# Editing a nanobody against TnpV from Collinsella intestinalis

Target, the TnpV protein: MAKFVTSRPFSGVRQIKFEQLLETNPEWVAQVSERELEDYLYALEKRYQDRCHQLVEENWEKVLAADPTVQGTATAITVGETISARAREIAMSELLEA

Starting nanobody (both chains numbered sequentially): QVQLVESGGGSVQAGGSLRLSCAASGVIFSILGMGWFRQAPGKQREFVAAILLRSGTTYYADSVKGRFTITRDNAKNTMYLQMDSLKPEDTAVYYCNAIRNRIDARAALYWGQGTQVTVSS

Computed backbone of the complex, before any changes:
């Protein structure tokens, strides 16, 4: 299968989705224009980012409802990293299923 | 970098009111929440109030609930603490703080330098 080359390489989640599309739907990738592909991948990236922010806020609301003092301690950094990592995992799974 | 600057502290008689401000500047786009903590001499720093910037959800320590109100002005990137019915036990240095929680970066905590509130009987 020929490698699809764009005038501007993708990065981050756009690159991950692009590589998945080359495996799962190469005919579509070959038929769309570069602009159409970029617009599609940027729209998916925006959904991923919005989903991550939603999940982060929802989980922080749970943490602060249980103990609002967490925001003022070093524990907040660890809690934030855990929340972010899980949000990325969930949103990435959703991105790849889309 | 995020910078936080508190203002509005001072001296007031018991039963009086004060309004604290916390102005945020720098890379403020990714701030998730802001809050107020306070520390009296010889005591541990304690939680006062917090607000999540996106949802506007607020949280209060039991000792200030009903007397203090946290709000924000997104246009000015400023958080406020309205303090009513002040008591001598509210005397402390009040600190503004913020948590930044970006998906693509480490979470970080930021603190202001503090503003003194003194409540006389």
């Amino acid at each position: 299968m020929a490698k699809f080359v764009t005038s501007r390489p993708f990065s981050g989640v756009r690159q991950i989705k692009f590589e998945q599309l080359l495996e799962t739907n190469p005919e579509w990738v070959a038929q769309v224009s570069e602009r159409e592909l970029e617009d599609y991948l940027y729209a998916l990236e925006k959904r991923y980012q919005d989903r991550c922010h939603q999940l982060v806020e929802e989980n922080w609301e749970k943490v602060l409802a249980a103990d609002p003092t967490v925001q003022g301690t070093a524990t907040a950094i660890t809690v934030g990293e855990t929340i972010s990592a899980r949000a990325r995992e969930i949103a990435m799974s959703e991105l790849l299923e889309a | 970098q995020v910078q936080l600057v508190e203002s509005g502290g001072g001296s007031v008689q018991a039963g009086g009111s004060l309004r604290l401000s916390c102005a945020a500047s720098g890379v403020i786009f990714s701030i998730l929440g802001m809050g107020w903590f306070r520390q009296a001499p010889g005591k541990q720093r304690e939680f006062v109030a917090a607000i999540l910037l996106r949802s506007g959800t607020t949280y209060y320590a039991d000792s200030v609930k009903g007397r203090f109100t946290i709000t924000r002005d997104n246009a000015k990137n400023t958080m406020y603490l309205q303090m009513d019915s002040l008591k001598p036990e509210d005397t402390a240095v009040y600190y503004c703080n913020a948590i930044r929680n970006r998906i693509d970066a480490r979470a970080a905590l930021y603190w202001g330098q503090g503003t003194q509130v003194t409540v006389s009987s």

All structures and binding effects here are model predictions, and experiments might show otherwise.

## Variant 1

L32S+N101Y replaced the binder's Leu32, which lay against target Val56 and Trp60, and Asn101, which touched target Val56 and Gly80 and hydrogen-bonded to Ser84. The pair was expected to reduce affinity and was dropped. Tyr101 reached the target's Trp60 and Ala76 backbone, but Ser32 made no lasting contact, so lost hydrophobic cover may have been the cost.

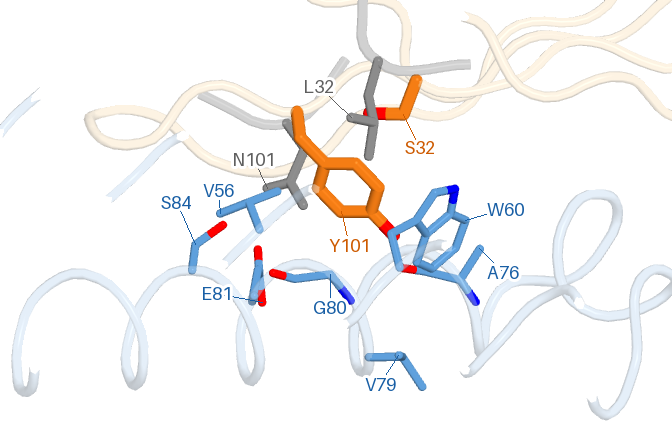
L32S+N101Y near target Val56, Trp60 and Ser84, with old side chains gray, new ones orange and target residues blue. These views use one predicted model apiece and draw its polar contacts as dashes; the text follows the consensus of the predictions, so the two can differ.

## Variant 2

In L52I+A107W, the binder's Leu52 had touched target Glu61 and Leu64, and Ala107 had met Ile77, Gly80 and Glu81. Expected to enhance affinity, this became the parent sequence. Ile52 added target Glu57, while Trp107 spread onto Val56 and Trp60 and hydrogen-bonded to Ser84 and the Gly80 backbone. The indole probably filled space that alanine had left empty.

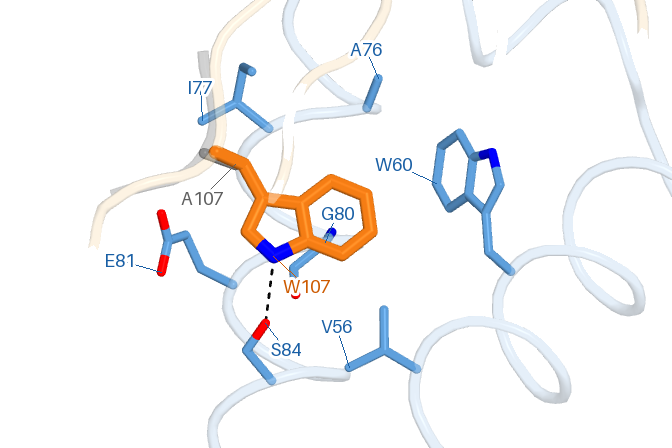
A107W among target Val56, Trp60, Gly80 and Ser84.

## Variant 3

N97R+L109F altered CDR3, where Asn97 hydrogen-bonded to the side chain and backbone of target Gln71, and Leu109 only brushed that region. The variant was expected to reduce affinity sharply. No reliable binding arrangement emerged; arginine may have been too long to take over asparagine's bonds.

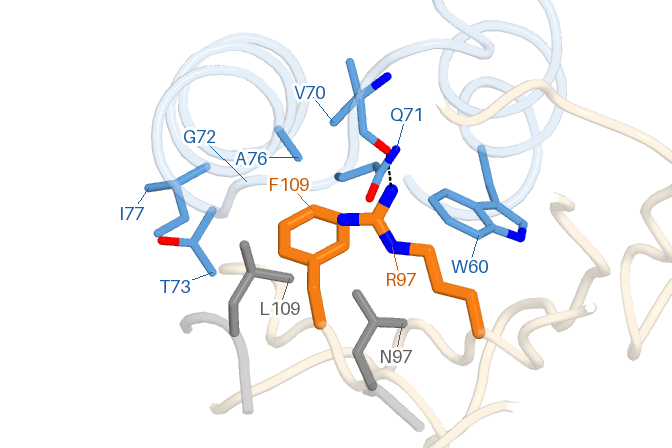
N97R+L109F near target Gln71, Gly72 and Ile77.

## Variant 4

The binder's Ser55 hydrogen-bonded to target Glu57 and Glu61, and its Ile99 rested on Trp60, Gln71 and Ala76. Changing them with S55T+I99E was expected to reduce affinity greatly. The complex could not be modelled with confidence, plausibly because a charge had entered a largely nonpolar patch.

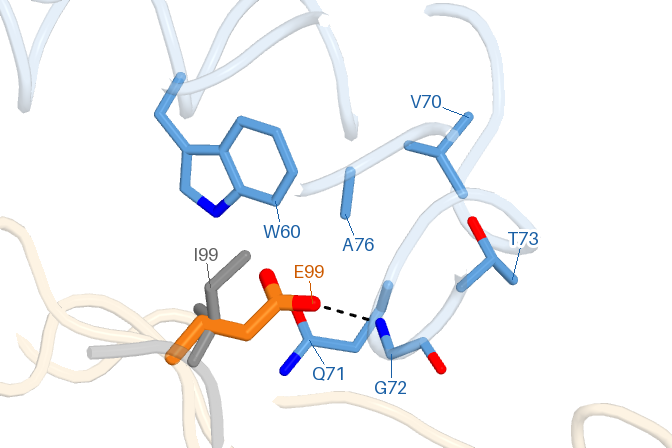
I99E beside target Trp60, Gln71 and Ala76.

## Variant 5

I28V+N101F changed the binder's Ile28, which had no stable contact, and Asn101, still bonded to target Ser84. These edits were expected to enhance affinity, and both entered the parent sequence. Val28 stayed clear, while Phe101 settled against target His53 and Val56, suggesting that ring packing was worth more than the hydrogen bond.

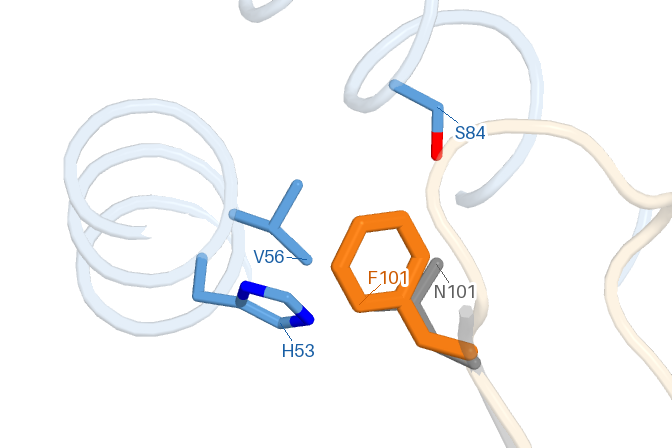
N101F with target His53, Val56 and Ser84.

## Variant 6

L32Y+R106N replaced CDR1 Leu32, then against target Glu57 and Trp60, and CDR3 Arg106, against target Glu81. The expected effect was to reduce affinity. Tyr32 kept both neighbors and bonded to the Glu57 backbone, but Asn106 scarcely reached Glu81, and the binder's Trp107 lost its backbone bond there. Loosening around that glutamate may have outweighed the gain.

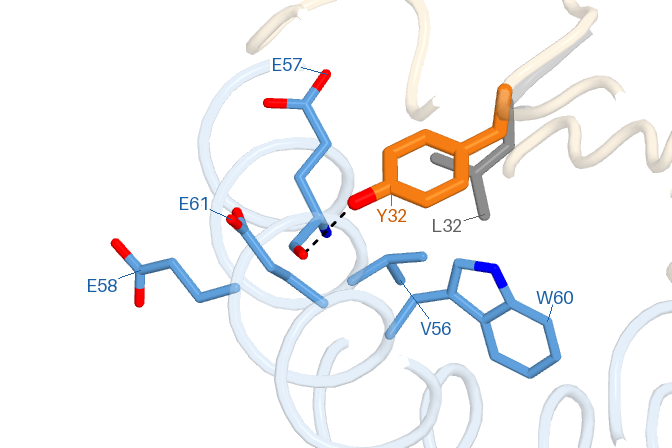
L32Y near target Glu57 and Trp60.

## Variant 7

F101N+W107A restored the starting residues where the binder's rings covered target His53, Val56, Trp60 and the Ile77 to Ser84 stretch. The reversal was expected to reduce affinity. Asn101 bonded to target Gly80 and Ser84, but Ala107 no longer reached Val56 or Trp60, supporting the value of aromatic bulk without separating the two positions.

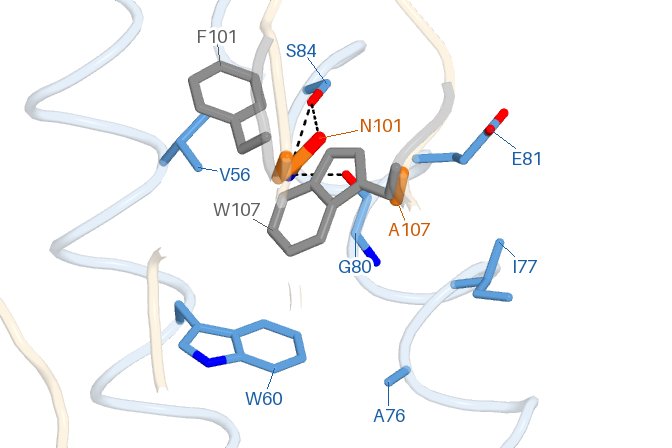
F101N+W107A near target Val56, Trp60, Gly80 and Ser84.

## Variant 8

N97D+A98E put acids in place of the binder's Asn97, bonded to target Gln71, and Ala98, which grazed it. This was expected to reduce affinity severely, and it left the nanobody's placement uncertain. Aspartate cannot donate a hydrogen bond as asparagine does, and adjacent charges may have been costly to bury.

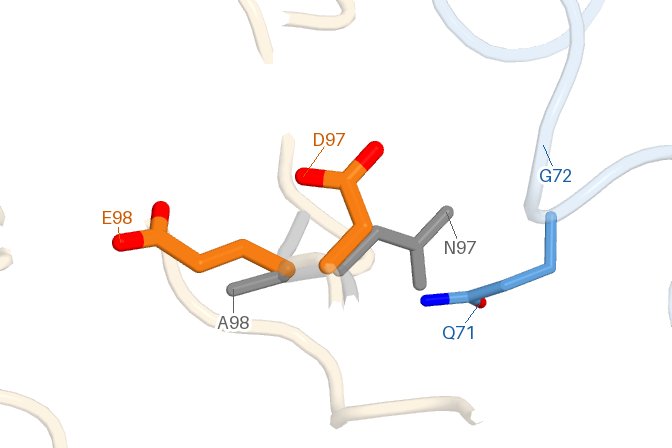
N97D+A98E near target Gln71 and Gly72, with the variant overlaid on the earlier design's pose.

## Variant 9

G33S+I103L changed CDR1 Gly33, hardly in contact with target Gln71, and CDR3 Ile103, which met target Gln49, Cys52, His53 and Arg88. The combination was expected to enhance affinity and became the parent sequence. Ser33 hydrogen-bonded to target Trp60 and Gln71, whereas Leu103 kept its other neighbors but lost Arg88, making serine the likelier contributor.

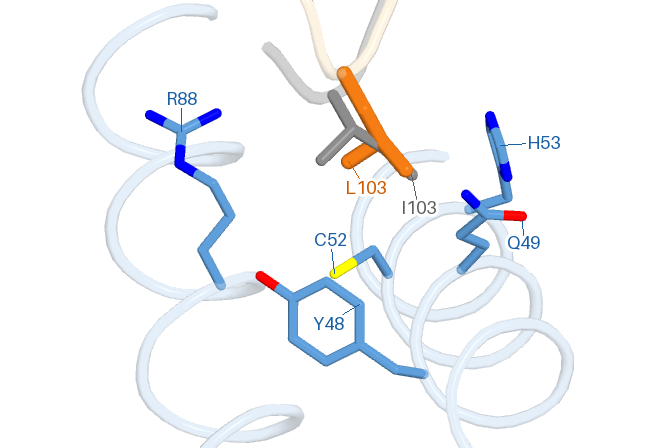
I103L among target Gln49, Cys52, His53 and Arg88.

## Variant 10

The binder's Leu32 sat on target Trp60, and its Asn97 held Gln71. Replacing them through L32R+N97H was expected to reduce affinity markedly. Arg32 traded Trp60 for a salt bridge to target Glu57, and His97 bonded to the Gln71 side chain but not its backbone. The new ion pair apparently could not offset these losses.

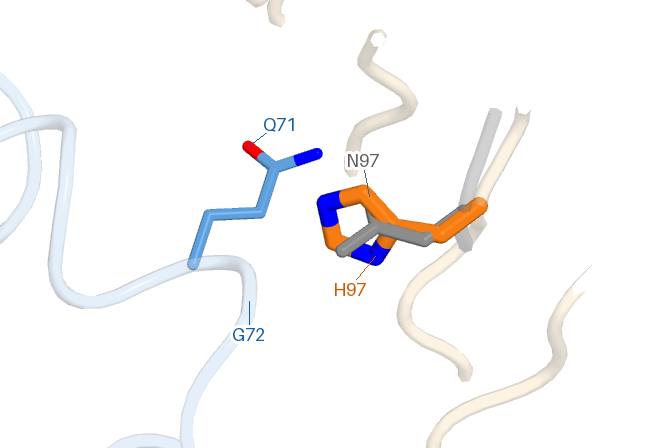
N97H beside target Gln71 and Gly72.

## Variant 11

G35Q+W107H enlarged the binder's Gly35, at the edge of target Gln71, and shrank Trp107, which spanned target Val56 to Ser84. The variant was expected to reduce affinity by a wide margin. His107 retained only Gly80. Gln35 bonded to the target's Pro68 backbone but may have crowded Gln71, whose backbone bond with binder Asn97 disappeared.

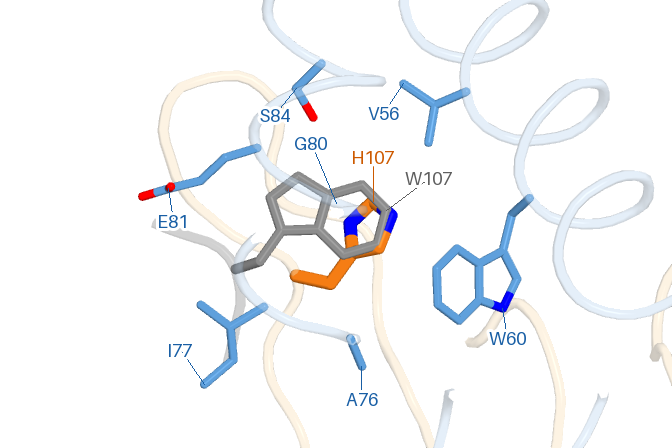
W107H near target Trp60, Gly80 and Ser84.

## Variant 12

S33T+Y59L edited the binder's Ser33, bonded to target Trp60 and Gln71, and Tyr59, which lay along target Leu64, Ala65 and Pro68 and bonded to the Glu61 backbone. Together they were expected to reduce affinity. Thr33 lost its side-chain bond to Gln71, and Leu59 reached only Leu64; either loss could have been responsible.

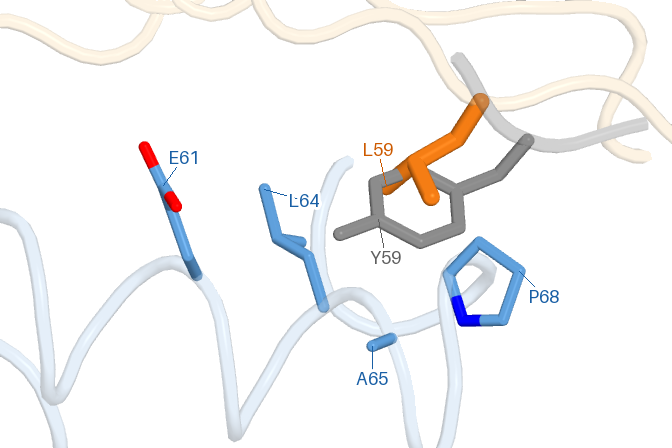
Y59L near target Glu61, Leu64, Ala65 and Pro68.

## Variant 13

S33A+I52L removed the binder's Ser33 hydroxyl from target Trp60 and Gln71 and reverted Ile52, which touched target Glu61. This pairing was expected to reduce affinity. Leu52 added Leu64, but Ala33 made only glancing contacts, pointing to the missing hydrogen bonds as the cause.

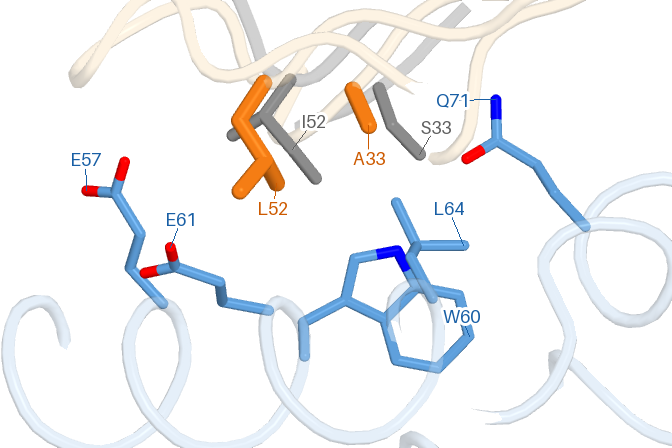
S33A+I52L near target Trp60, Glu61, Leu64 and Gln71.

## Variant 14

In T57R+F101Y, the binder's Thr57 had bonded to target Glu61, and Phe101 had covered His53, Val56 and Ser84. Affinity was expected to stay about the same, so the parent sequence stood. Arg57 hardly engaged Glu61, while Tyr101 matched phenylalanine's contacts. That tolerance hinted that L32S had been the liability in variant 1, although the surrounding residues differed.

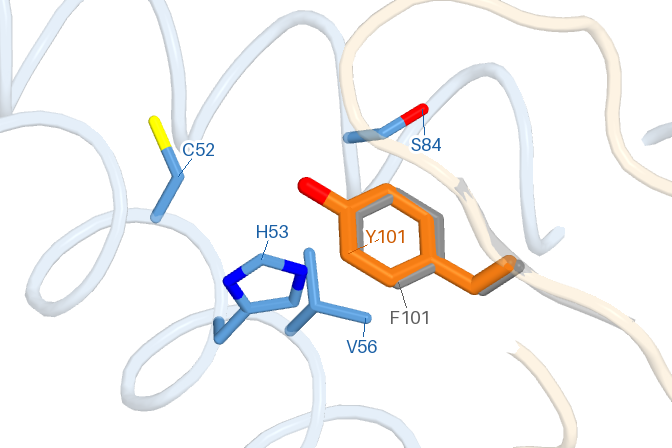
F101Y with target His53, Val56 and Ser84.

## Variant 15

S55P+L103V changed the binder's Ser55, by then only skimming target Glu61, and Leu103, against target Gln49, Cys52 and His53. Little change in affinity was expected, and neither edit was kept. Pro55 remained peripheral, while Val103 held the same patch and made a backbone bond to target Arg88. That site seemed to accept several aliphatic shapes.

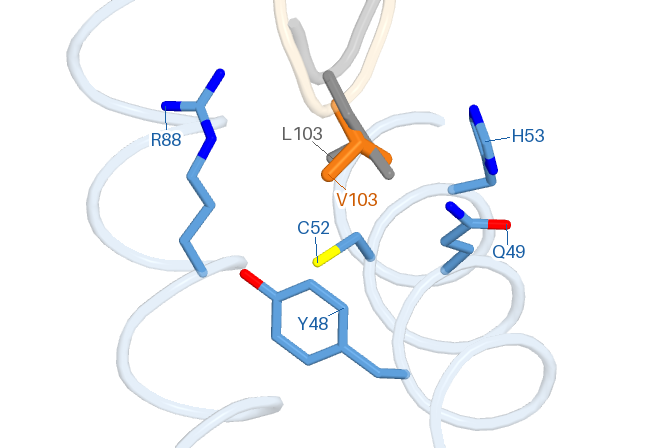
L103V among target Gln49, Cys52, His53 and Arg88.

## Variant 16

S33I+Y59F took away the binder hydroxyls that bonded to target Trp60 and Gln71 (Ser33) and the Glu61 backbone (Tyr59). The edits were expected to reduce affinity substantially. Both replacements still rested against the target, but the hydrogen bonds were gone and Phe59 missed Pro68. Nonpolar contact seemed a poor substitute.

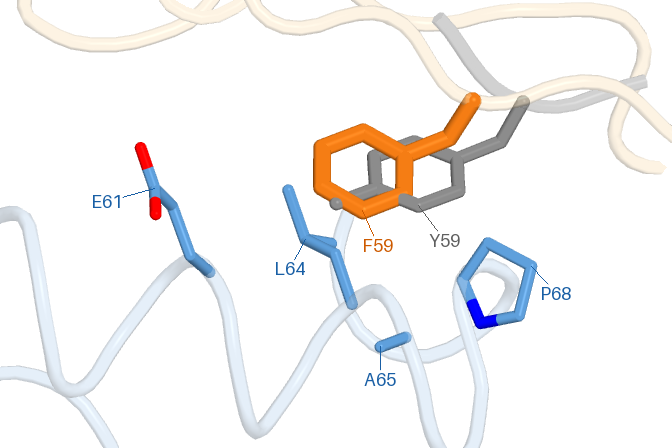
Y59F near target Glu61, Leu64, Ala65 and Pro68.

## Variant 17

The binder's Ser33 and Asn97 both hydrogen-bonded to target Gln71. With S33F+N97F, the expected result was to reduce affinity steeply. Phe33 leaned on target Trp60, Phe97 merely grazed Gln71, and binder Tyr59 lost Glu61, Ala65 and Pro68. The rings probably disturbed the fit as well as erasing the bonds.

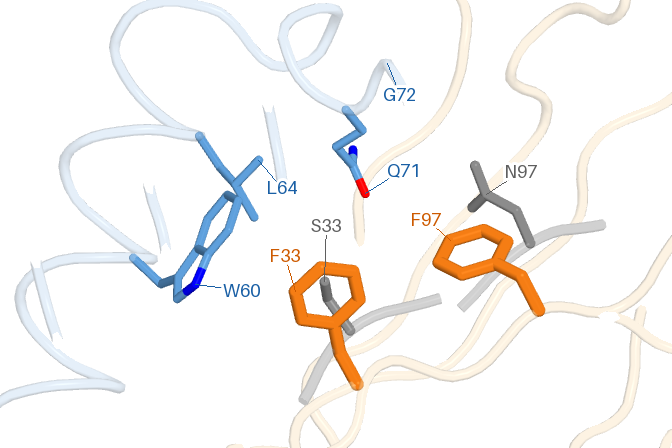
S33F+N97F around target Trp60 and Gln71.

## Variant 18

A50T+R106H replaced the binder's Ala50 and Arg106, then in faint contact with target Gln71 and Glu81, respectively. The pair was expected to leave affinity essentially unchanged and was not retained. Thr50 pressed against Gln71 and His106 bonded to Glu81, gains perhaps offset when binder Tyr59 lost its bond to target Glu61.

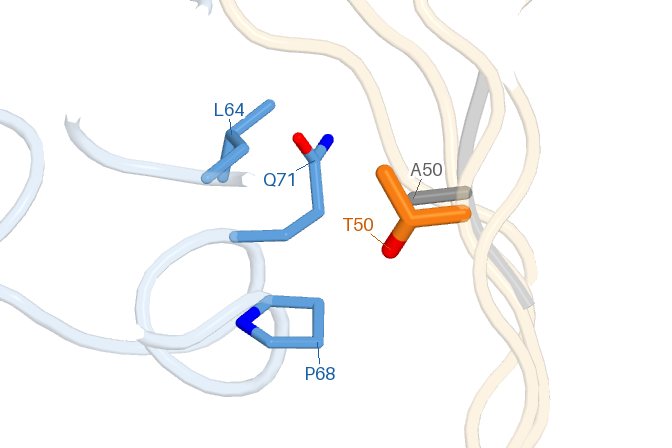
A50T near target Leu64, Pro68 and Gln71.

## What the target wants from a binder

Variant 9 was the best design, carrying I28V+G33S+L52I+N101F+I103L+A107W. Its interface was modelled confidently, and it was expected to enhance affinity greatly over the start.

Final sequence: QVQLVESGGGSVQAGGSLRLSCAASGVVFSILSMGWFRQAPGKQREFVAAIILRSGTTYYADSVKGRFTITRDNAKNTMYLQMDSLKPEDTAVYYCNAIRFRLDARWALYWGQGTQVTVSS

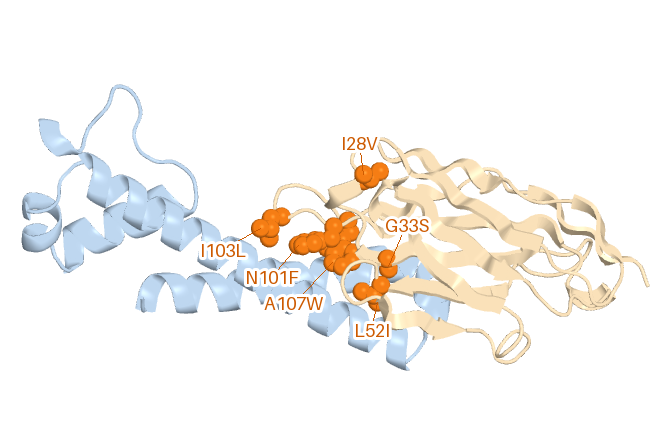
The final complex, with the target pale blue, the binder pale orange and side chains that differ from the start as orange spheres.

The predictions favored small polar partners for target Gln71: serine at binder position 33, which also bonded to Trp60, and asparagine at 97. Every variant replacing either was expected to reduce affinity, though each carried a second edit.

Along the target's helices, they favored hydrophobic cover from the binder: tryptophan at 107 across Val56, Trp60 and Gly80, phenylalanine or tyrosine at 101 over His53 and Val56, and aliphatic residues at 32 and 99 against Trp60 and at 103 against Cys52. The binder's Tyr59 combined packing on target Leu64 and Ala65 with a bond to the Glu61 backbone. Its Arg54, paired with target Glu57, and framework Phe37, Phe47 and Trp111 also contributed contacts but were never varied.

Binder positions 55, 57 and 103 appeared more forgiving. The predictions argued against acids at 97 to 99, bulky residues around target Gln71, smaller side chains at 107, and giving up the hydroxyls at 33 and 59 for nonpolar contact.